Biochemist: Which surface of the target, a Holliday junction resolvase from Caudoviricetes, does this minibinder cover?

Target: MYHEFYDKKATDTRSEDAHQVDSIAWLRYKFPTWIVFHVNNEGKKGIGQSVKDQMKGLLKGVPDILIIPDRSQCKYGFIAIELKRAKKSLSHVSDEQKKFLERVNENGGFGALCYGVEQVKVAIEEALK

Starting binder: QRRRRFDRLARELLEALARLARESFDDDDDVVLEFSAGGQTLSMEAPAKHFSELLGRNDDAIEAFLKMLFAFSEAPRDDDDFSISIRSV

Here is the predicted structure of the unmutated complex.
């Protein structure tokens, strides 16, 4: 099981990249003692078919944002956020992405699927409870 | 053996972080931690000061990070299949 955060009343039409920029900026501003990684998927361009086949194996489904929180503030050892646009109808979530978030939860982390930056904030509030 | 791979990955991370702590970076610089496994590379970008803060906190933060990386690997791998490096962007 993984956490899902979605607001069906959301009107935000911005791109996933816009949400990612805002999410990382908010995380780094709000939690200056947390380590917030922006994850680059190096297989997105210029890579041959053999790399794409390998991406299905070991490192597939890695989310866009990985966080090592300050343990004095958060009970989870790490947080992983798969970020999508605010509207579900404009987004696709792969089985690999879902399985990755489940592995995060099974290994002492907080794995969350977030539809937009406002849902990232809700997810972090839940993780801090 | 999983324990041996975990210990090796821990040493590589600590060596990379120690090297980063000795190097001079601008406060605004981003660095990339590259985790390579089985011919695949995952790149994780963060400000250089955050990597220094990871070293300065304690073993709990380093252990949590290593557990995160190890959890990404579902199948046993040869020890030579794992590596960690840090570079500037």

Structural biologist: It covers an exposed strand and the neighboring loops and helices. All structures and binding outcomes here are computed, not measured. Each trial modifies the parent, meaning the best binder so far.

Biochemist: Which binds more strongly, the parent or R57→L, F65→N and E74→Y together?

Structural biologist: The parent, by a wide predicted margin. Its R57 hydrogen-bonds to target T33's backbone, F65 rests against target F37 and I68, and E74 forms a salt bridge with target R103. The variant has no reliable placement. Polar asparagine probably suits that hydrophobic patch poorly, though no substitution is isolated.

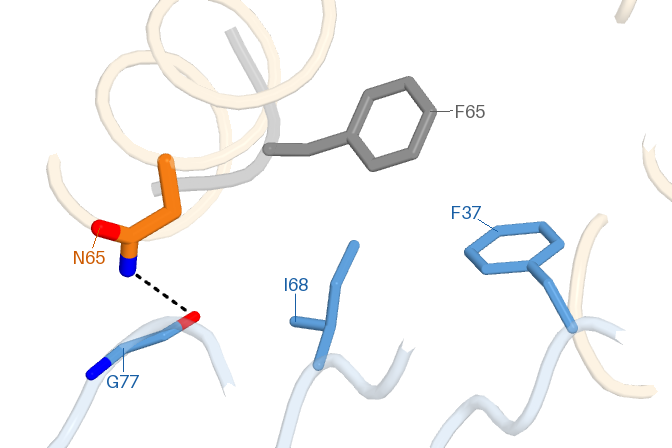
F65→N, with the old side chain gray, the new one orange, and target F37, I68 and G77 blue. In every panel, a dashed line is a polar contact in that particular model; only those that persist from model to model count as bonds in the text.

Biochemist: Does E74→Q with R77→Y enhance affinity, reduce it or leave it alone?

Structural biologist: It greatly reduces predicted affinity, leaving no dependable pose. Glutamine lacks the charge that pairs with target R103, while binder R77 only grazed target L58. Those contacts hardly explain so large a drop.

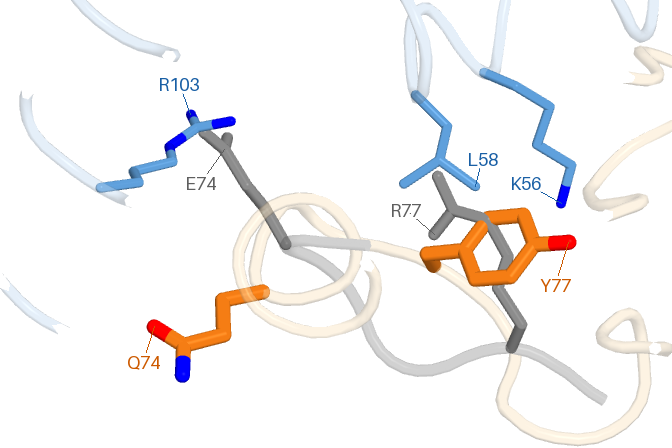
E74→Q and R77→Y near target K56, L58 and R103.

Biochemist: Can I order L42→F with L54→I without losing binding?

Structural biologist: No, expect a steep loss. Binder L42 sits against target V39 and V62, and L54, in helix 2, against target I35. A bulky ring or altered branching may fit badly, but the new contacts are uncertain.

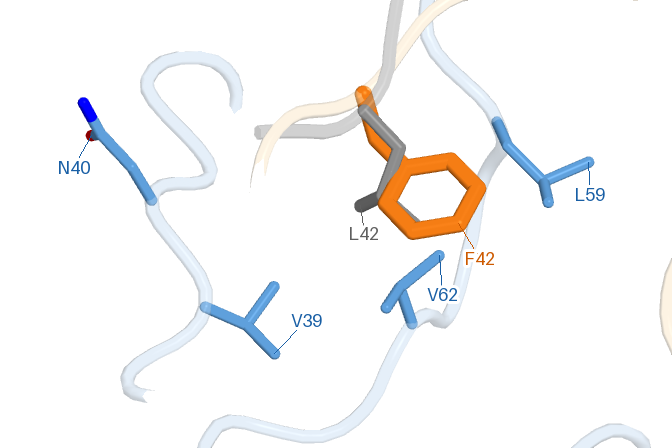
L42→F beside target V39, N40, L59 and V62.

Biochemist: How does the combination S43→P, E45→Q, H50→Q and A64→S rank against the parent?

Structural biologist: It is predicted to bind more strongly and becomes the parent. On strand 2, P43 retains the backbone hydrogen bond to target N40 and adds packing against V39, N40 and L58. Binder Q45 stays paired with target H38 and gains a hydrogen bond to N40. Binder Q50 and S64 bond to the backbones of target V36 and G77, respectively. Together these gains may outweigh losing binder E74's salt bridge.

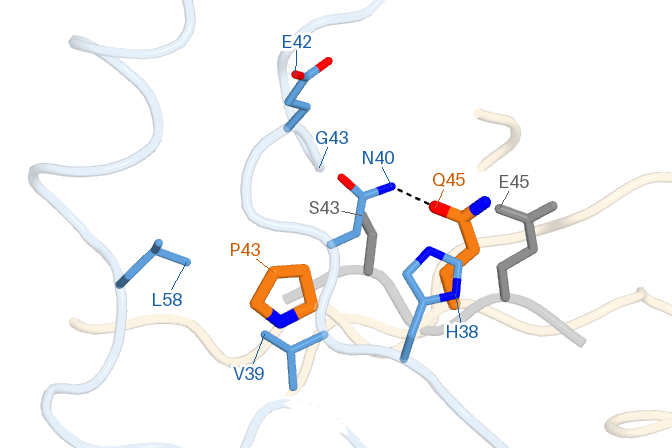
E45→Q and S43→P with target H38, V39, N40 and L58.

Biochemist: How would you classify D30→E, L42→S and K67→L?

Structural biologist: Strongly affinity-reducing in the prediction, with no settled pose. Binder D30 and K67 only brush the target, so I suspect the small, polar serine, which replaces a leucine touching target V39, V62 and L66.

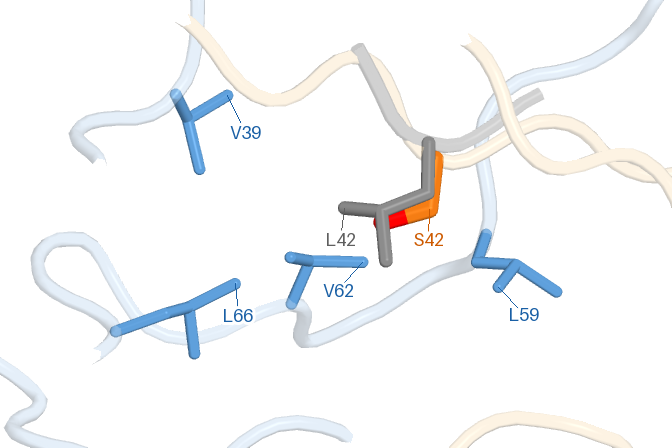
L42→S near target V39, V62 and L66.

Biochemist: Is P43→I with A71→H safe to order?

Structural biologist: No, binding is expected to drop. Binder H71 hydrogen-bonds to target N107, but the backbone bond to target R103 disappears. Binder positions 42 and 43 lose contact with target V39, and Q45 lets go of target N40, suggesting a less snug strand.

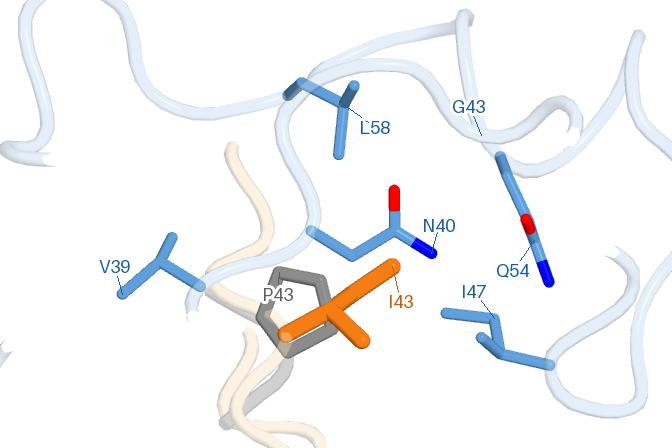
P43→I beside target V39, N40 and L58.

Biochemist: Rank L42→K, Q50→M and A71→L together against the parent.

Structural biologist: The parent is predicted to be far stronger, and the variant cannot be placed reliably. Lysine would bring charge among target V39, V62 and L66, and methionine cannot replace glutamine's hydrogen bond to target V36. Leucine's own effect near target N107 is unknown.

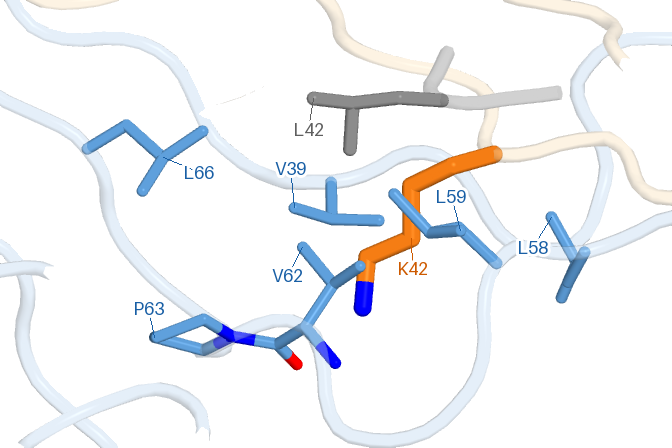
L42→K laid onto the earlier pose, near target V39, V62 and L66.

Biochemist: Are V32→A, F51→Y and F72→Y jointly enhancing, reducing or neutral?

Structural biologist: They sharply reduce computed affinity, with no trustworthy pose. In the parent, V32 touches target N40, F51 meets target F37, and F72 lies against target L66 and F100. The added hydroxyls may be costly to bury without partners.

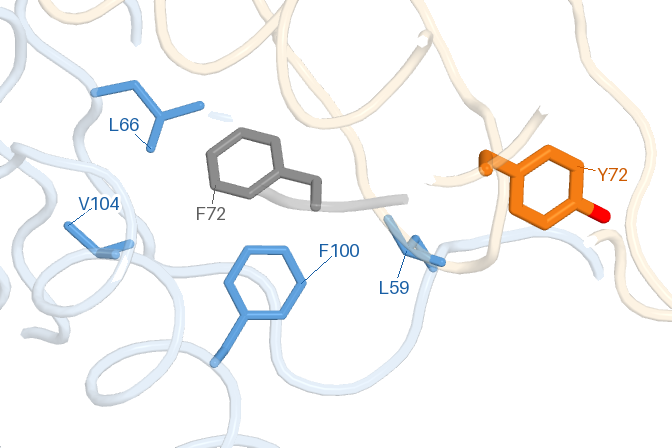
F72→Y overlaid on the earlier pose, with target L66, F100 and V104.

Biochemist: Could I order Q40→K with F65→K and keep binding?

Structural biologist: No, predicted binding falls steeply and the placement becomes uncertain. Binder Q40 touched target L59, while F65 covered target F37 and I68. As with asparagine earlier, losing that aromatic cover is a plausible cause.

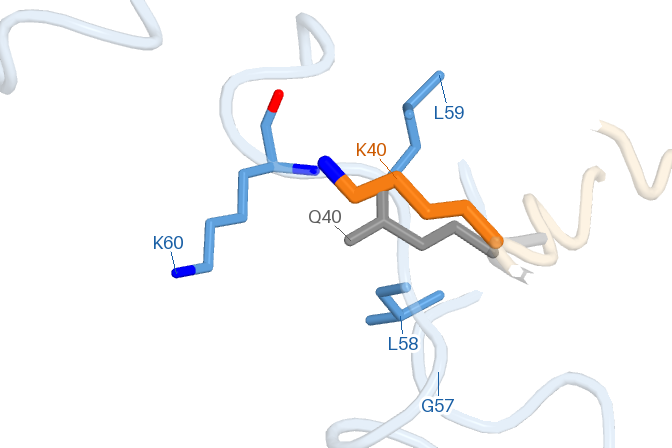
Q40→K laid onto the earlier pose, near target L59 and K60.

Biochemist: Which is stronger, the parent or a variant with L42→F, A46→S, S64→F and F72→A?

Structural biologist: The parent, by far, in the prediction. Phenylalanines might crowd target V39 and G77, serine adds polarity beside target F37, and alanine removes the ring contacting target L66 and F100. No convincing pose emerges to help separate these effects.

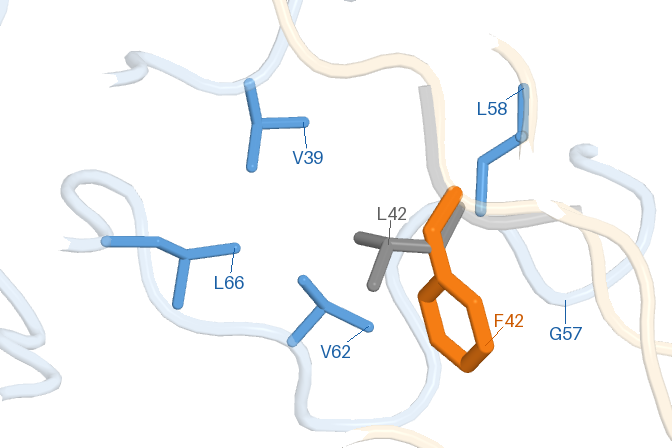
L42→F among target V39, L58, V62 and L66.

Biochemist: How do you classify M44→V, E53→M and D60→R?

Structural biologist: As affinity-enhancing in the prediction, so all three carry forward. Binder M53 reaches target T33 and I35, where glutamate had no stable contact. Binder V44 keeps target F37 but releases L66, while binder F72 gains target V62, P63 and V104. Valine favors strands and may leave that ring more room. Binder position 60 makes no lasting contact either way.

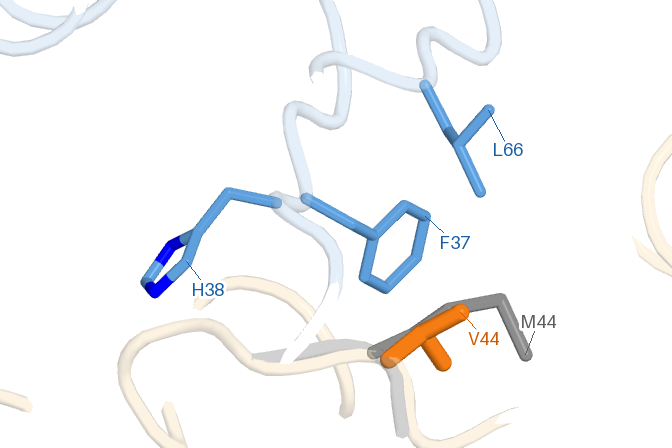
M44→V with target F37, H38 and L66.

Biochemist: Can I order V32→L, Q45→H, A46→M and F51→H without worry?

Structural biologist: No, expect much weaker binding, with no clear pose. Binder A46 and F51 both touch target F37, where methionine may crowd and histidine may be too polar. The other substitutions put contacts with target N40 at risk.

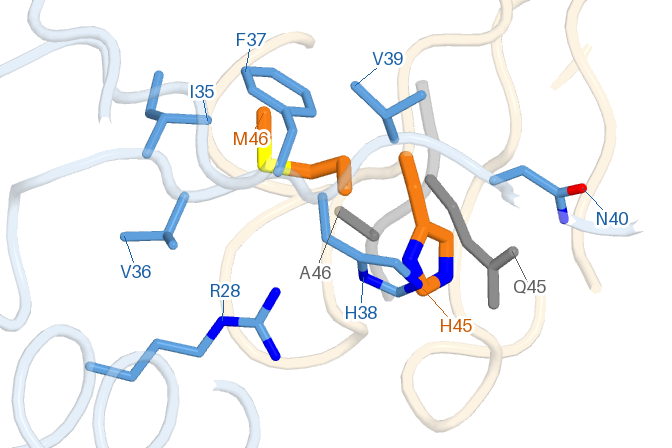
Q45→H and A46→M overlaid on the earlier pose, along target F37, H38 and N40.

Biochemist: Where does the variant with G39→I, M68→A and R87→M rank?

Structural biologist: Far below the parent in predicted binding, with its placement unresolved. Binder M68 nestles against target L66, I68 and F78, and binder R87 forms a salt bridge with target E42. Either loss could matter, as could stiffening the loop at binder G39, which only skims the target.

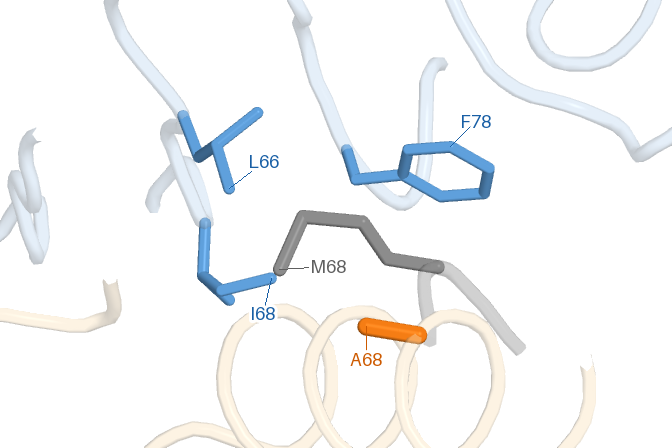
M68→A laid onto the earlier pose, facing target L66, I68 and F78.

Biochemist: Is Q40→M with A46→R enhancing, reducing or neutral?

Structural biologist: Strongly reducing, as modelled, and no credible pose remains. Methionine seems compatible with target L59, so I suspect the long, charged arginine, replacing a methyl group against target F37.

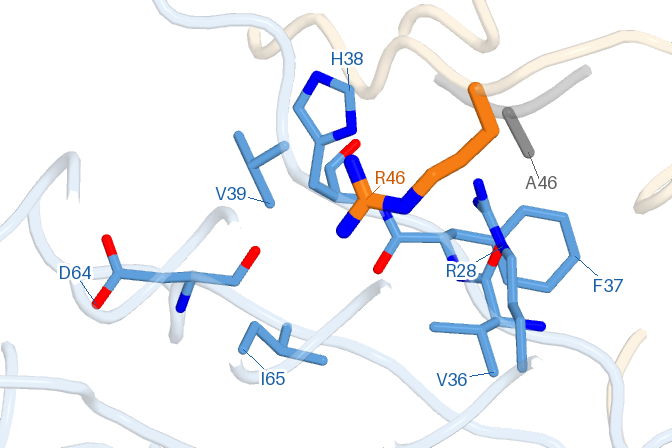
A46→R overlaid on the earlier pose, near target R28, F37 and H38.

Biochemist: Would binding hold if I ordered Q40→F, A71→K and F72→R?

Structural biologist: No, it is predicted to drop. Binder F40 adds contact with target G46, and K71 forms a salt bridge with target E106, but R72 abandons phenylalanine's hydrophobic pocket. The binder shifts, and its T41 loses backbone pairing with target G57 and L59. These losses probably outweigh the gains.

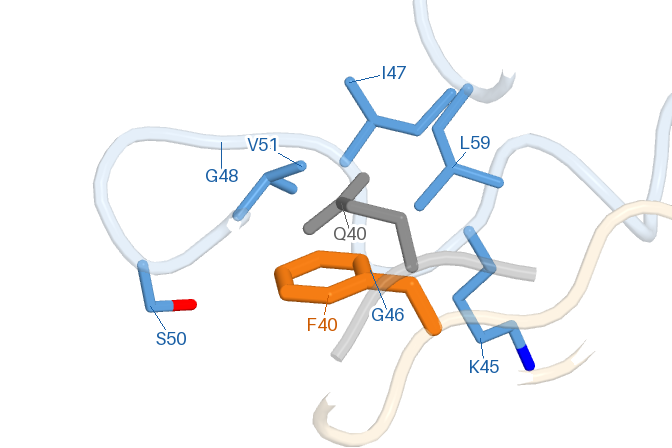
Q40→F near target G46 and L59, with the old binder laid onto the new pose.

Biochemist: Which binds more strongly, the parent or D59→E with F72→W?

Structural biologist: The parent is predicted to. Tryptophan keeps target F100 and reaches L59, but loses V62, P63, L66 and V104, suggesting it is too large for the pocket. Binder E59 also loses aspartate's contacts with target R71, so either substitution may contribute.

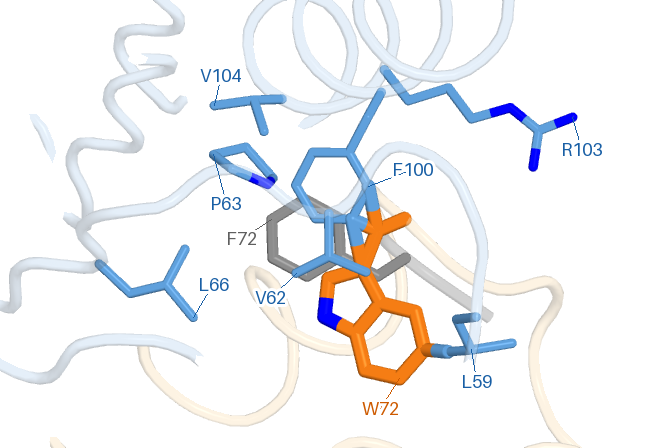
F72→W with target L59, V62, L66, F100 and V104.

Biochemist: How would you classify A71→V with S73→L?

Structural biologist: Affinity-enhancing by prediction, and both are kept. Alanine touched target N107, whereas valine also meets target F78, R103 and V104 and restores the backbone hydrogen bond to R103. Binder S73 scarcely reached the target, but leucine rests on target L59. This broader packing around the end of helix 3 apparently offsets losses elsewhere, including binder Q50's contact with target I35.

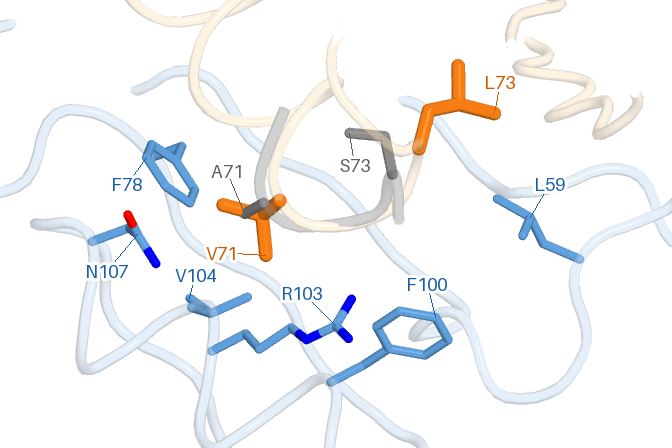
A71→V and S73→L with target L59, F78, R103, V104 and N107.

Biochemist: Which design is best overall?

Structural biologist: That one, with far better predicted binding than the start. It carries S43→P, M44→V, E45→Q, H50→Q, E53→M, D60→R, A64→S, A71→V and S73→L.

Final binder: QRRRRFDRLARELLEALARLARESFDDDDDVVLEFSAGGQTLPVQAPAKQFSMLLGRNDRAIESFLKMLFVFLEAPRDDDDFSISIRSV

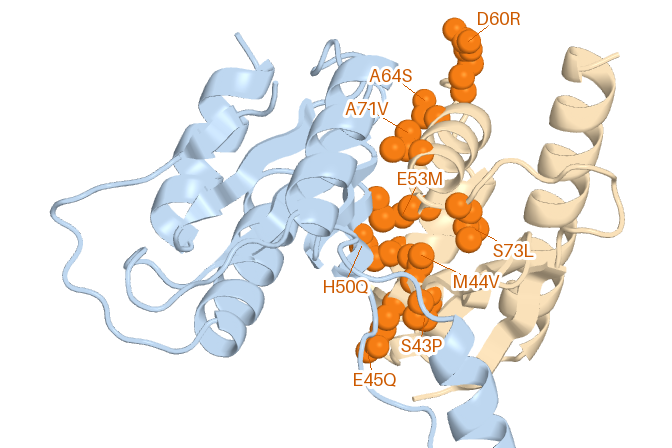
The final complex, with the target pale blue, the binder pale orange and side chains changed from the start as orange spheres.

Biochemist: So what does this target want from a binder?

Structural biologist: The predictions favor backbone pairing from binder positions 41, 43 and 45, flanked by closely fitted hydrophobic side chains. That means leucine at 42 against target V39 and V62, alanine at 46 and phenylalanines at 51 and 65 around target F37, methionine at 68 on target L66, and phenylalanine at 72 beside target F100.

Around that core, they favor hydrogen-bonding glutamines at binder positions 45 and 50, and nonpolar residues at 43, 44, 53, 71 and 73. They disfavor charge, polarity or extra bulk in the core, and trimming binder 68 or 72 to alanine. Every trial combines substitutions, so each single-position preference remains an inference.